Mutating an antibody against a bacterial sulfur carrier

The target is the bacterial molybdopterin synthase sulfur carrier subunit: MAVKVIIPTALRQYTAGQSTVTVEGATVGEALQQLTAQHPEFGQQIFDAAGQLRSFVNIYRNDDDVRYLDGLQTTISDRDDLSIIPAIAGGL

The starting antibody Fv, numbered sequentially along each chain, is: VH: QVQLVQSGAEVKKPGSSVKVSCKASGGSLRNYFIHWVRQAPGQGLEWIGRIVFRYGITNYNQKFKGRATITADKSTSTAYMELSSLRSEDTAVYYCARDDYNDDDFLAYWGQGTLVTVSS VL: QIQLTQSPSSLSASVGDRVTITCSASSSVGVDYWYQQKPGKAPKAWIYYATNLHSGVPSRFSGSGSGTDYTLTISSLQPEDFATYYCQQAGMLTATFGGGTKVEIK

Nothing here is measured experimentally; all structures and binding effects are computational predictions.

Q: Does light M92→L weaken or strengthen the predicted grip of the starting design, our first reference?

A: Neither, the modelled grip is essentially unchanged. Leucine, hydrophobic like methionine, rests against the same target residues, L11, F56 and P86. The reference changes only when a mutant improves on it, so methionine stays.

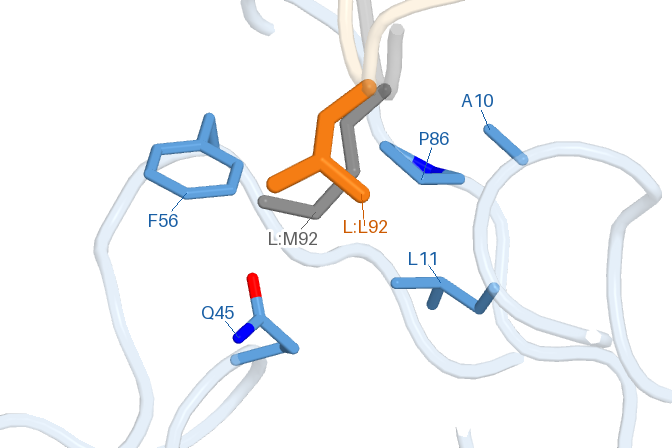
Light M92→L is shown with the old side chain gray, the new one orange and target residues, including L11, F56 and P86, blue. Throughout, dashed lines are the polar contacts of just the one model drawn; the text follows the consensus of the predictions, so the two can differ.

Q: Is heavy F33→Y expected to bind more tightly or more loosely than the reference?

A: More tightly, by prediction, and it becomes the reference. Either ring only grazes target P8, so local contacts do not explain the gain. Elsewhere, heavy R30 gains a salt bridge to target D63, while heavy R54 stops packing against target N62.

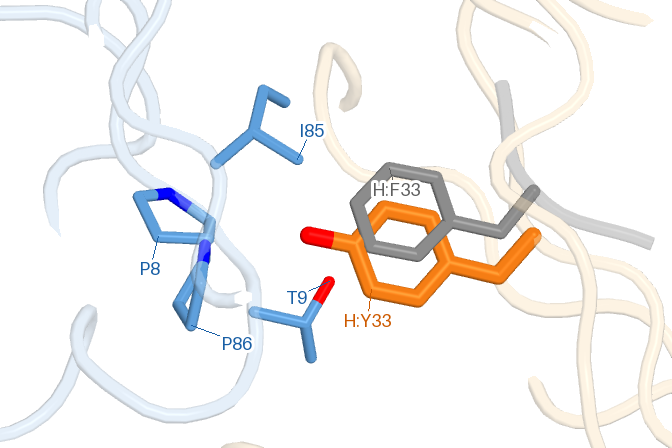
Heavy F33→Y appears with target P8, T9, I85 and P86.

Q: Does heavy F53→V/I57→V lose or gain predicted affinity?

A: It gains predicted affinity, and both mutations are carried forward. Heavy position 53 has no lasting target contact before or after. Heavy V57 keeps isoleucine's contact with target Y60 and trades A87 for I85. The smaller side chain may fit better there, though neither mutation is tested alone.

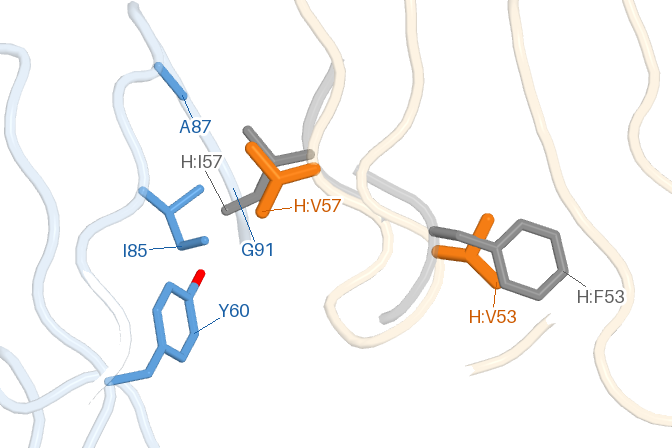
Heavy F53→V/I57→V appears with target Y60, I85 and A87.

Q: How does heavy R54→L/N102→S with light A90→M/M92→F alter recognition of the target?

A: Predicted recognition worsens sharply, with no reliable binding pose. Leucine cannot form heavy R54's salt bridges to target D63 and D81, and a rigid ring may fit poorly where light M92 meets target L11, Q45, F56 and P86. The other two positions only skim the target in the reference, but could also contribute.

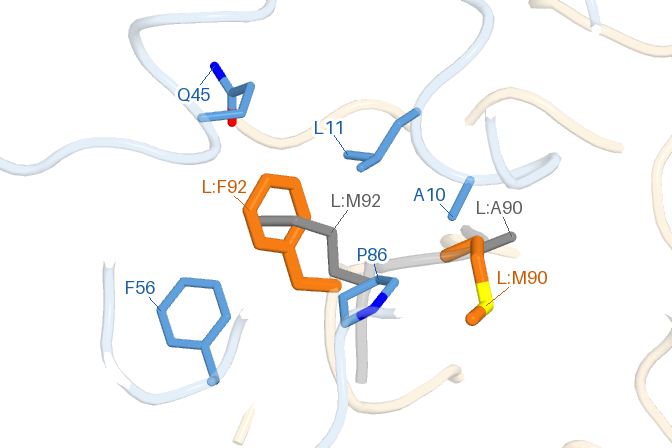
Light A90→M/M92→F appears with target A10, L11, F56 and P86.

Q: How should heavy R54→L/D100→K/Y101→H with light M92→D rank against the reference?

A: Far below it in predicted binding, and its placement is uncertain. Heavy R54's charge is removed again, heavy K100 brings a positive charge near target R12, and light D92 offers a carboxylate to a largely hydrophobic patch. Any of these could hurt, as could replacing heavy Y101 beside target I6.

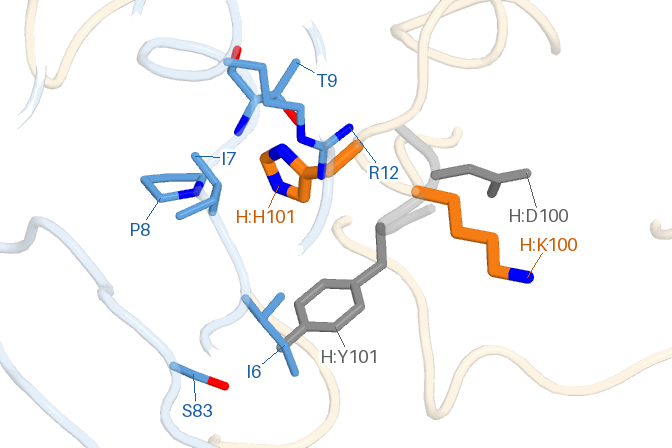
Heavy D100→K/Y101→H is laid onto the reference pose near target I6, T9 and R12.

Q: Would light D32→S outcompete the reference for the target?

A: Plausibly not; they are predicted to be evenly matched, and aspartate stays. Serine gives up the hydrogen bond to target Q13 and makes no lasting contact instead. That bond apparently adds little, perhaps because water can satisfy both partners.

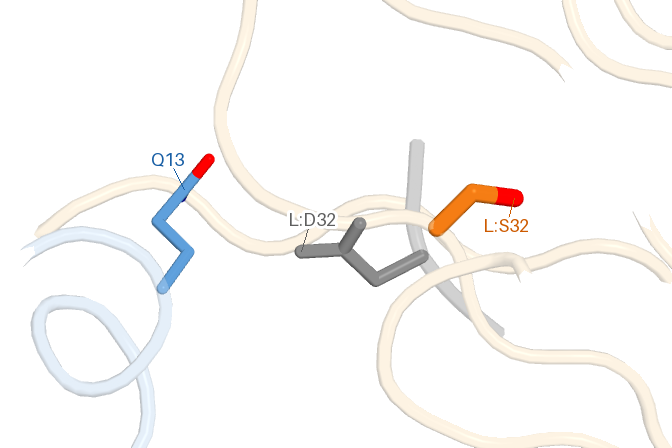
Light D32→S appears with target Q13.

Q: Does heavy Y55→M with light G30→S weaken or strengthen the modelled grip?

A: It weakens the modelled grip. Heavy M55 still lies against target Y60 and I85, but loses tyrosine's packing with D63 and S83 and its hydrogen bonds to S83 and the N62 backbone. Light S30 adds a hydrogen bond to target Q13. The losses may outweigh that addition, but this pair cannot separate the two effects.

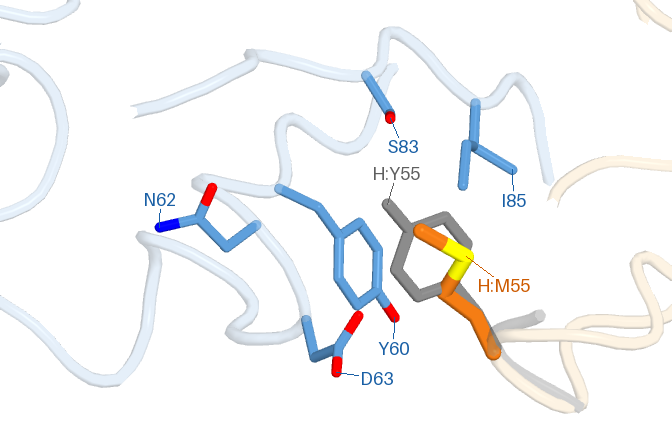
Heavy Y55→M appears with target Y60, N62, D63, S83 and I85.

Q: Is heavy V57→W predicted to bind more tightly or more loosely than the reference?

A: Far more loosely, according to the model, which finds no convincing pose. Valine sits against target Y60 and I85. Tryptophan is also hydrophobic but much bulkier, so this single mutation suggests that room here is limited.

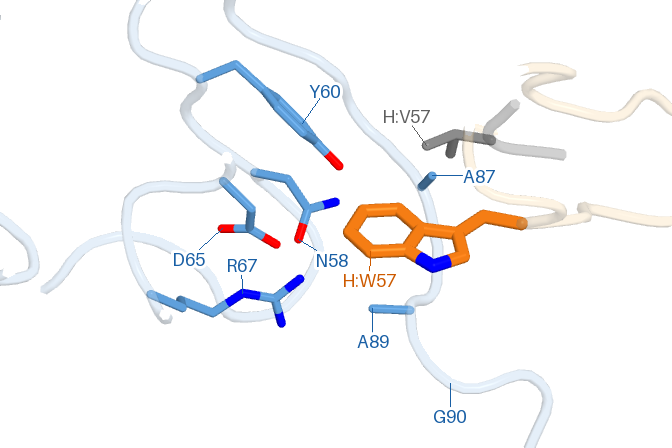
Heavy V57→W appears with target N58, Y60 and A87.

Q: Does heavy Y55→L/Y101→D lose or gain computed affinity?

A: Neither gain nor loss is predicted, so the reference stands. Heavy L55 retains only target Y60 and I85, while heavy D101 loses the packing against target I6 and the backbone hydrogen bond to R12. Other contacts rearrange: heavy R30 takes up target I6 and replaces heavy R54 at D81, and heavy L29 meets target R12. This may compensate, and it suggests that heavy Y55's hydrogen bonds are not always needed.

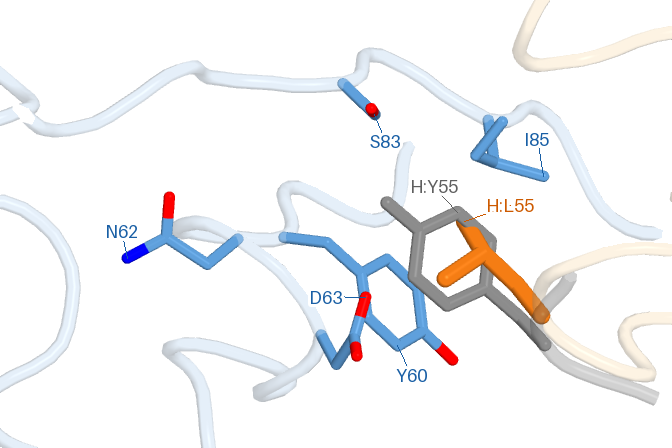
Heavy Y55→L appears with target Y60, S83 and I85.

Q: How does heavy F106→I with light G30→Q alter recognition?

A: Computed recognition becomes much worse, leaving no trustworthy pose. In the reference, heavy F106 leans on target T9 and light G30 has no persistent contact. Losing the ring or replacing a flexible glycine might disturb the loops, but the cause is unresolved.

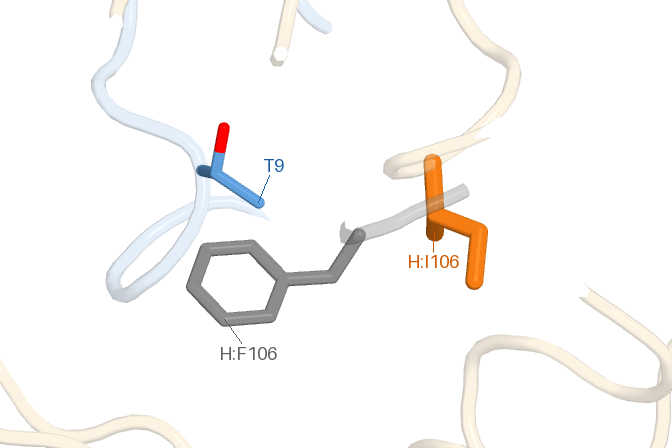
Heavy F106→I appears with target T9.

Q: Where should heavy Y55→P/Y101→F rank against the reference?

A: Far below it in predicted binding, without a dependable pose. Phenylalanine could in principle preserve heavy Y101's packing against target I6 and backbone bond to R12. Proline is the likelier culprit, since it removes heavy Y55's broad contact and constrains the backbone of CDR-H2.

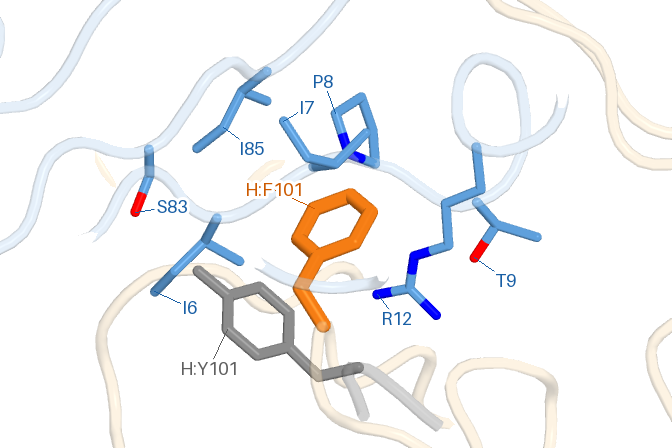
Heavy Y101→F appears with target I6, T9 and R12.

Q: Would heavy D99→A/Y101→E with light M92→L/A95→S outcompete the reference?

A: Yes, plausibly, and by a wide predicted margin; all four mutations enter the reference. Heavy A99 lets go of target T9, and heavy E101 of I6 and R12. The pose shifts: heavy D104 now hydrogen-bonds to target T9 and the heavy N102 backbone to R12, while heavy F106 and D103 lose their hold on those residues. Light L92 trades target Q45 for A10, and light position 95 still has no lasting contact. Light M92→L alone was neutral earlier, so a reseated CDR-H3 may explain the gain, though no single mutation can be credited.

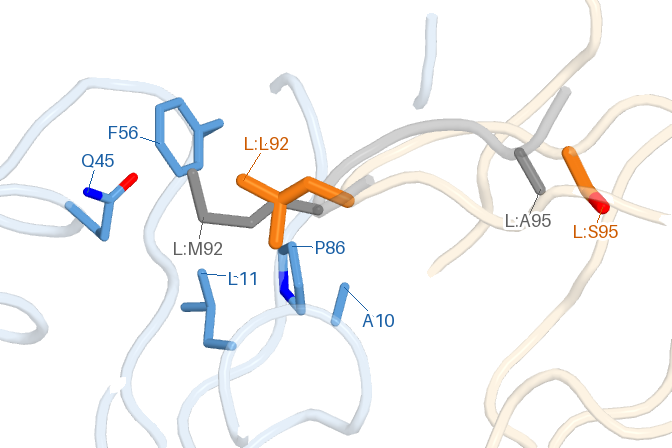
Light M92→L/A95→S appears with target A10, L11, Q45, F56 and P86.

Q: Does heavy N59→S/D103→K with light G91→R/L92→F weaken or strengthen the predicted grip?

A: It greatly weakens the predicted grip, and no clear pose emerges. Serine may be too short for heavy N59's hydrogen bond to the target P86 backbone, and phenylalanine may crowd light L92's hydrophobic site. The added positive charges, near target A10 and R12, could also be unfavorable.

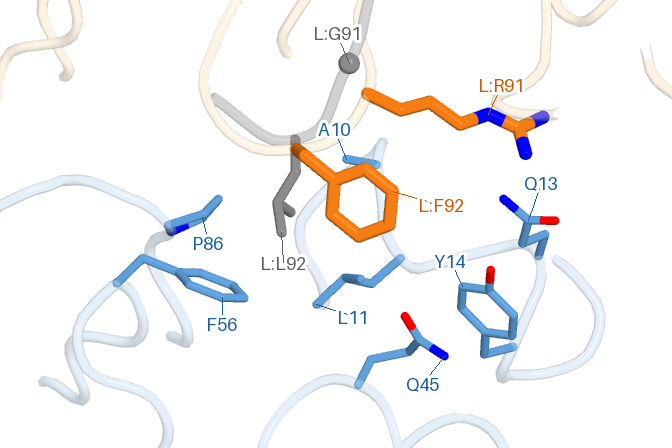
Light G91→R/L92→F appears with target A10, L11, F56 and P86.

Q: Should we expect heavy V57→D/D103→L to bind more tightly or more loosely?

A: Much more loosely, the prediction says, with its placement in doubt. Heavy D103 only brushes target T9 and R12, so suspicion falls mainly on heavy D57, which would bury a charge against target Y60 and I85.

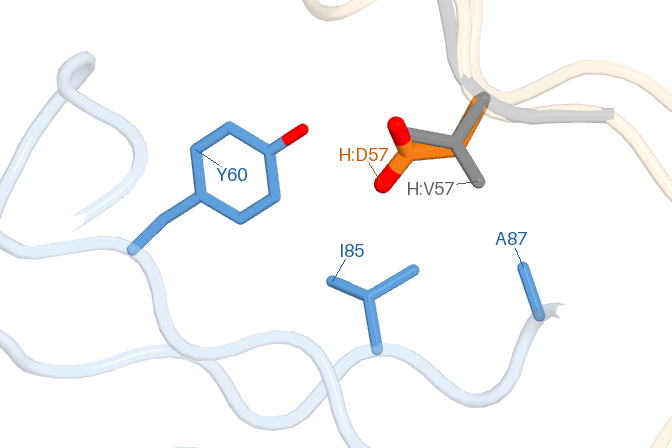
Heavy V57→D is laid onto the reference pose near target Y60, I85 and A87.

Q: Does heavy R54→L/V57→L/N59→F/D104→N lose or gain modelled affinity?

A: It loses a great deal of modelled affinity and has no credible pose. Four contacting residues change together. Heavy R54's salt bridges and heavy N59's polar side chain are removed, heavy position 57 grows beside target Y60, and heavy D104 loses its charge beside target T9. Their shares cannot be separated.

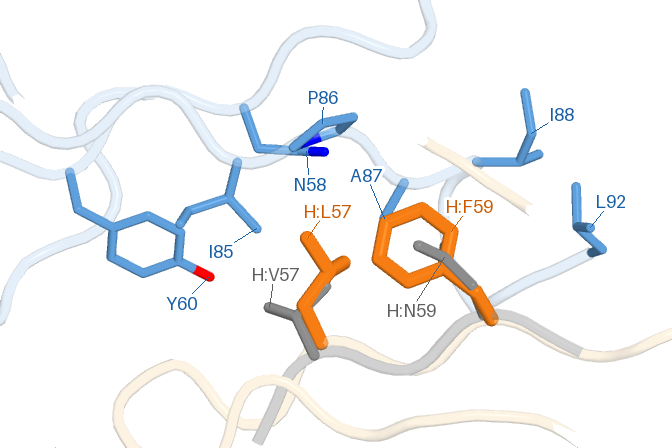
Heavy V57→L/N59→F is laid onto the reference pose near target Y60, I85, P86 and A87.

Q: How does heavy Y33→A/D103→F with light L92→V/L93→I alter recognition?

A: Predicted recognition worsens greatly, and the pose is unresolved. The two light-chain leucines cover target A10, L11, F56 and P86 through I88; side chains that branch nearer the backbone may follow that surface poorly. Heavy Y33 and D103 make only glancing contacts, but might support loop shape.

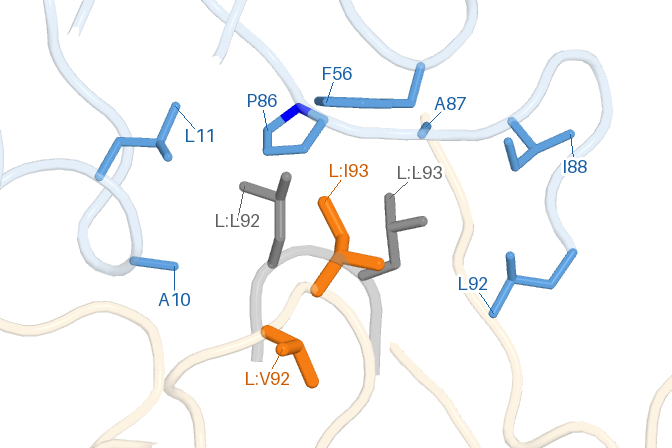
Light L92→V/L93→I is laid onto the reference pose near target L11, F56, P86 and I88.

Q: How should heavy Y55→F/V57→M/N59→I with light G91→I rank against the reference?

A: Far below it in computed binding. Heavy F55 loses the hydrogen bonds to target N62 and S83, and heavy I59 the one to P86. Light position 91 still just grazes target A10. Heavy M57 reaches additional target residues, N58 and A87, and heavy R50 and T58 gain hydrogen bonds to the target backbone. These new contacts apparently fail to make up for the original fit.

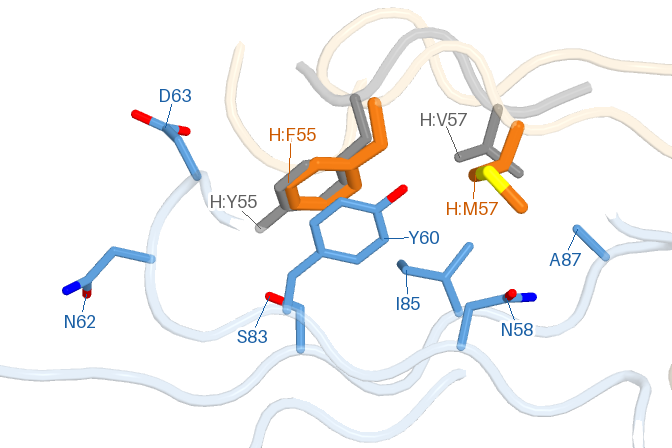
Heavy Y55→F/V57→M appears with target N58, Y60, S83 and I85.

Q: Would light L92→T outcompete the reference?

A: No, it is predicted to lose heavily. Threonine keeps target F56 and P86 but no longer packs against A10 and L11. As the only mutation, it accounts for the loss, probably by being too short and polar to cover this patch.

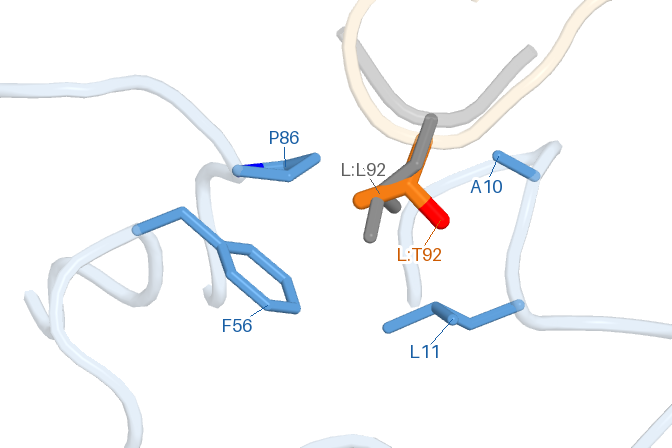
Light L92→T appears with target A10, L11, F56 and P86.

The best design overall carries heavy F33→Y/F53→V/I57→V/D99→A/Y101→E and light M92→L/A95→S. Its interface is modelled with confidence, and it is predicted to bind far better than the start.

Its sequence is: VH: QVQLVQSGAEVKKPGSSVKVSCKASGGSLRNYYIHWVRQAPGQGLEWIGRIVVRYGVTNYNQKFKGRATITADKSTSTAYMELSSLRSEDTAVYYCARADENDDDFLAYWGQGTLVTVSS VL: QIQLTQSPSSLSASVGDRVTITCSASSSVGVDYWYQQKPGKAPKAWIYYATNLHSGVPSRFSGSGSGTDYTLTISSLQPEDFATYYCQQAGLLTSTFGGGTKVEIK

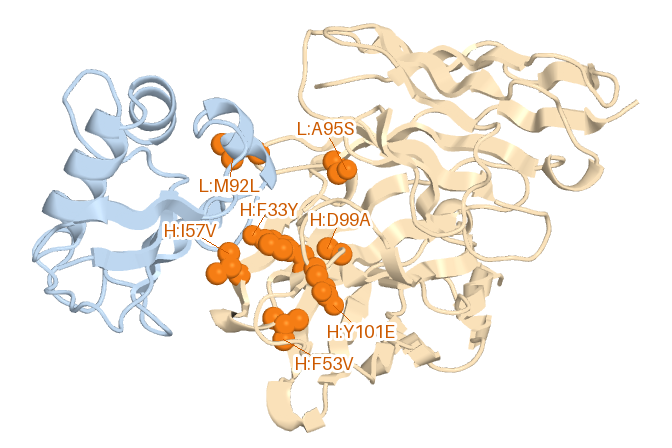
The whole final complex shows the target in pale blue, the binder in pale orange and side chains differing from the start as orange spheres.

The predictions favor well-sized hydrophobic side chains at two sites. Light L92 and L93 cover target A10, L11, F56 and P86 through I88; methionine also serves at light 92 in the starting design. Compact heavy V57 and aromatic heavy Y55 share target Y60 and I85, although leucine at heavy 55 is tolerated alongside heavy Y101→D.

Around these, the predictions favor matched polar groups: positive heavy R54 for target D63 and D81, heavy Y55 for N62 and S83, heavy N59 for the P86 backbone, heavy D104 for T9 and the heavy N102 backbone for R12. They also prefer tyrosine to phenylalanine at heavy 33, despite its slight contact.

The clearest things to avoid are tryptophan's bulk at heavy 57 and a short, polar threonine at light 92. Combined mutants also caution, less directly, against charge at either position, phenylalanine at light 92, proline at heavy 55 and loss of heavy R54.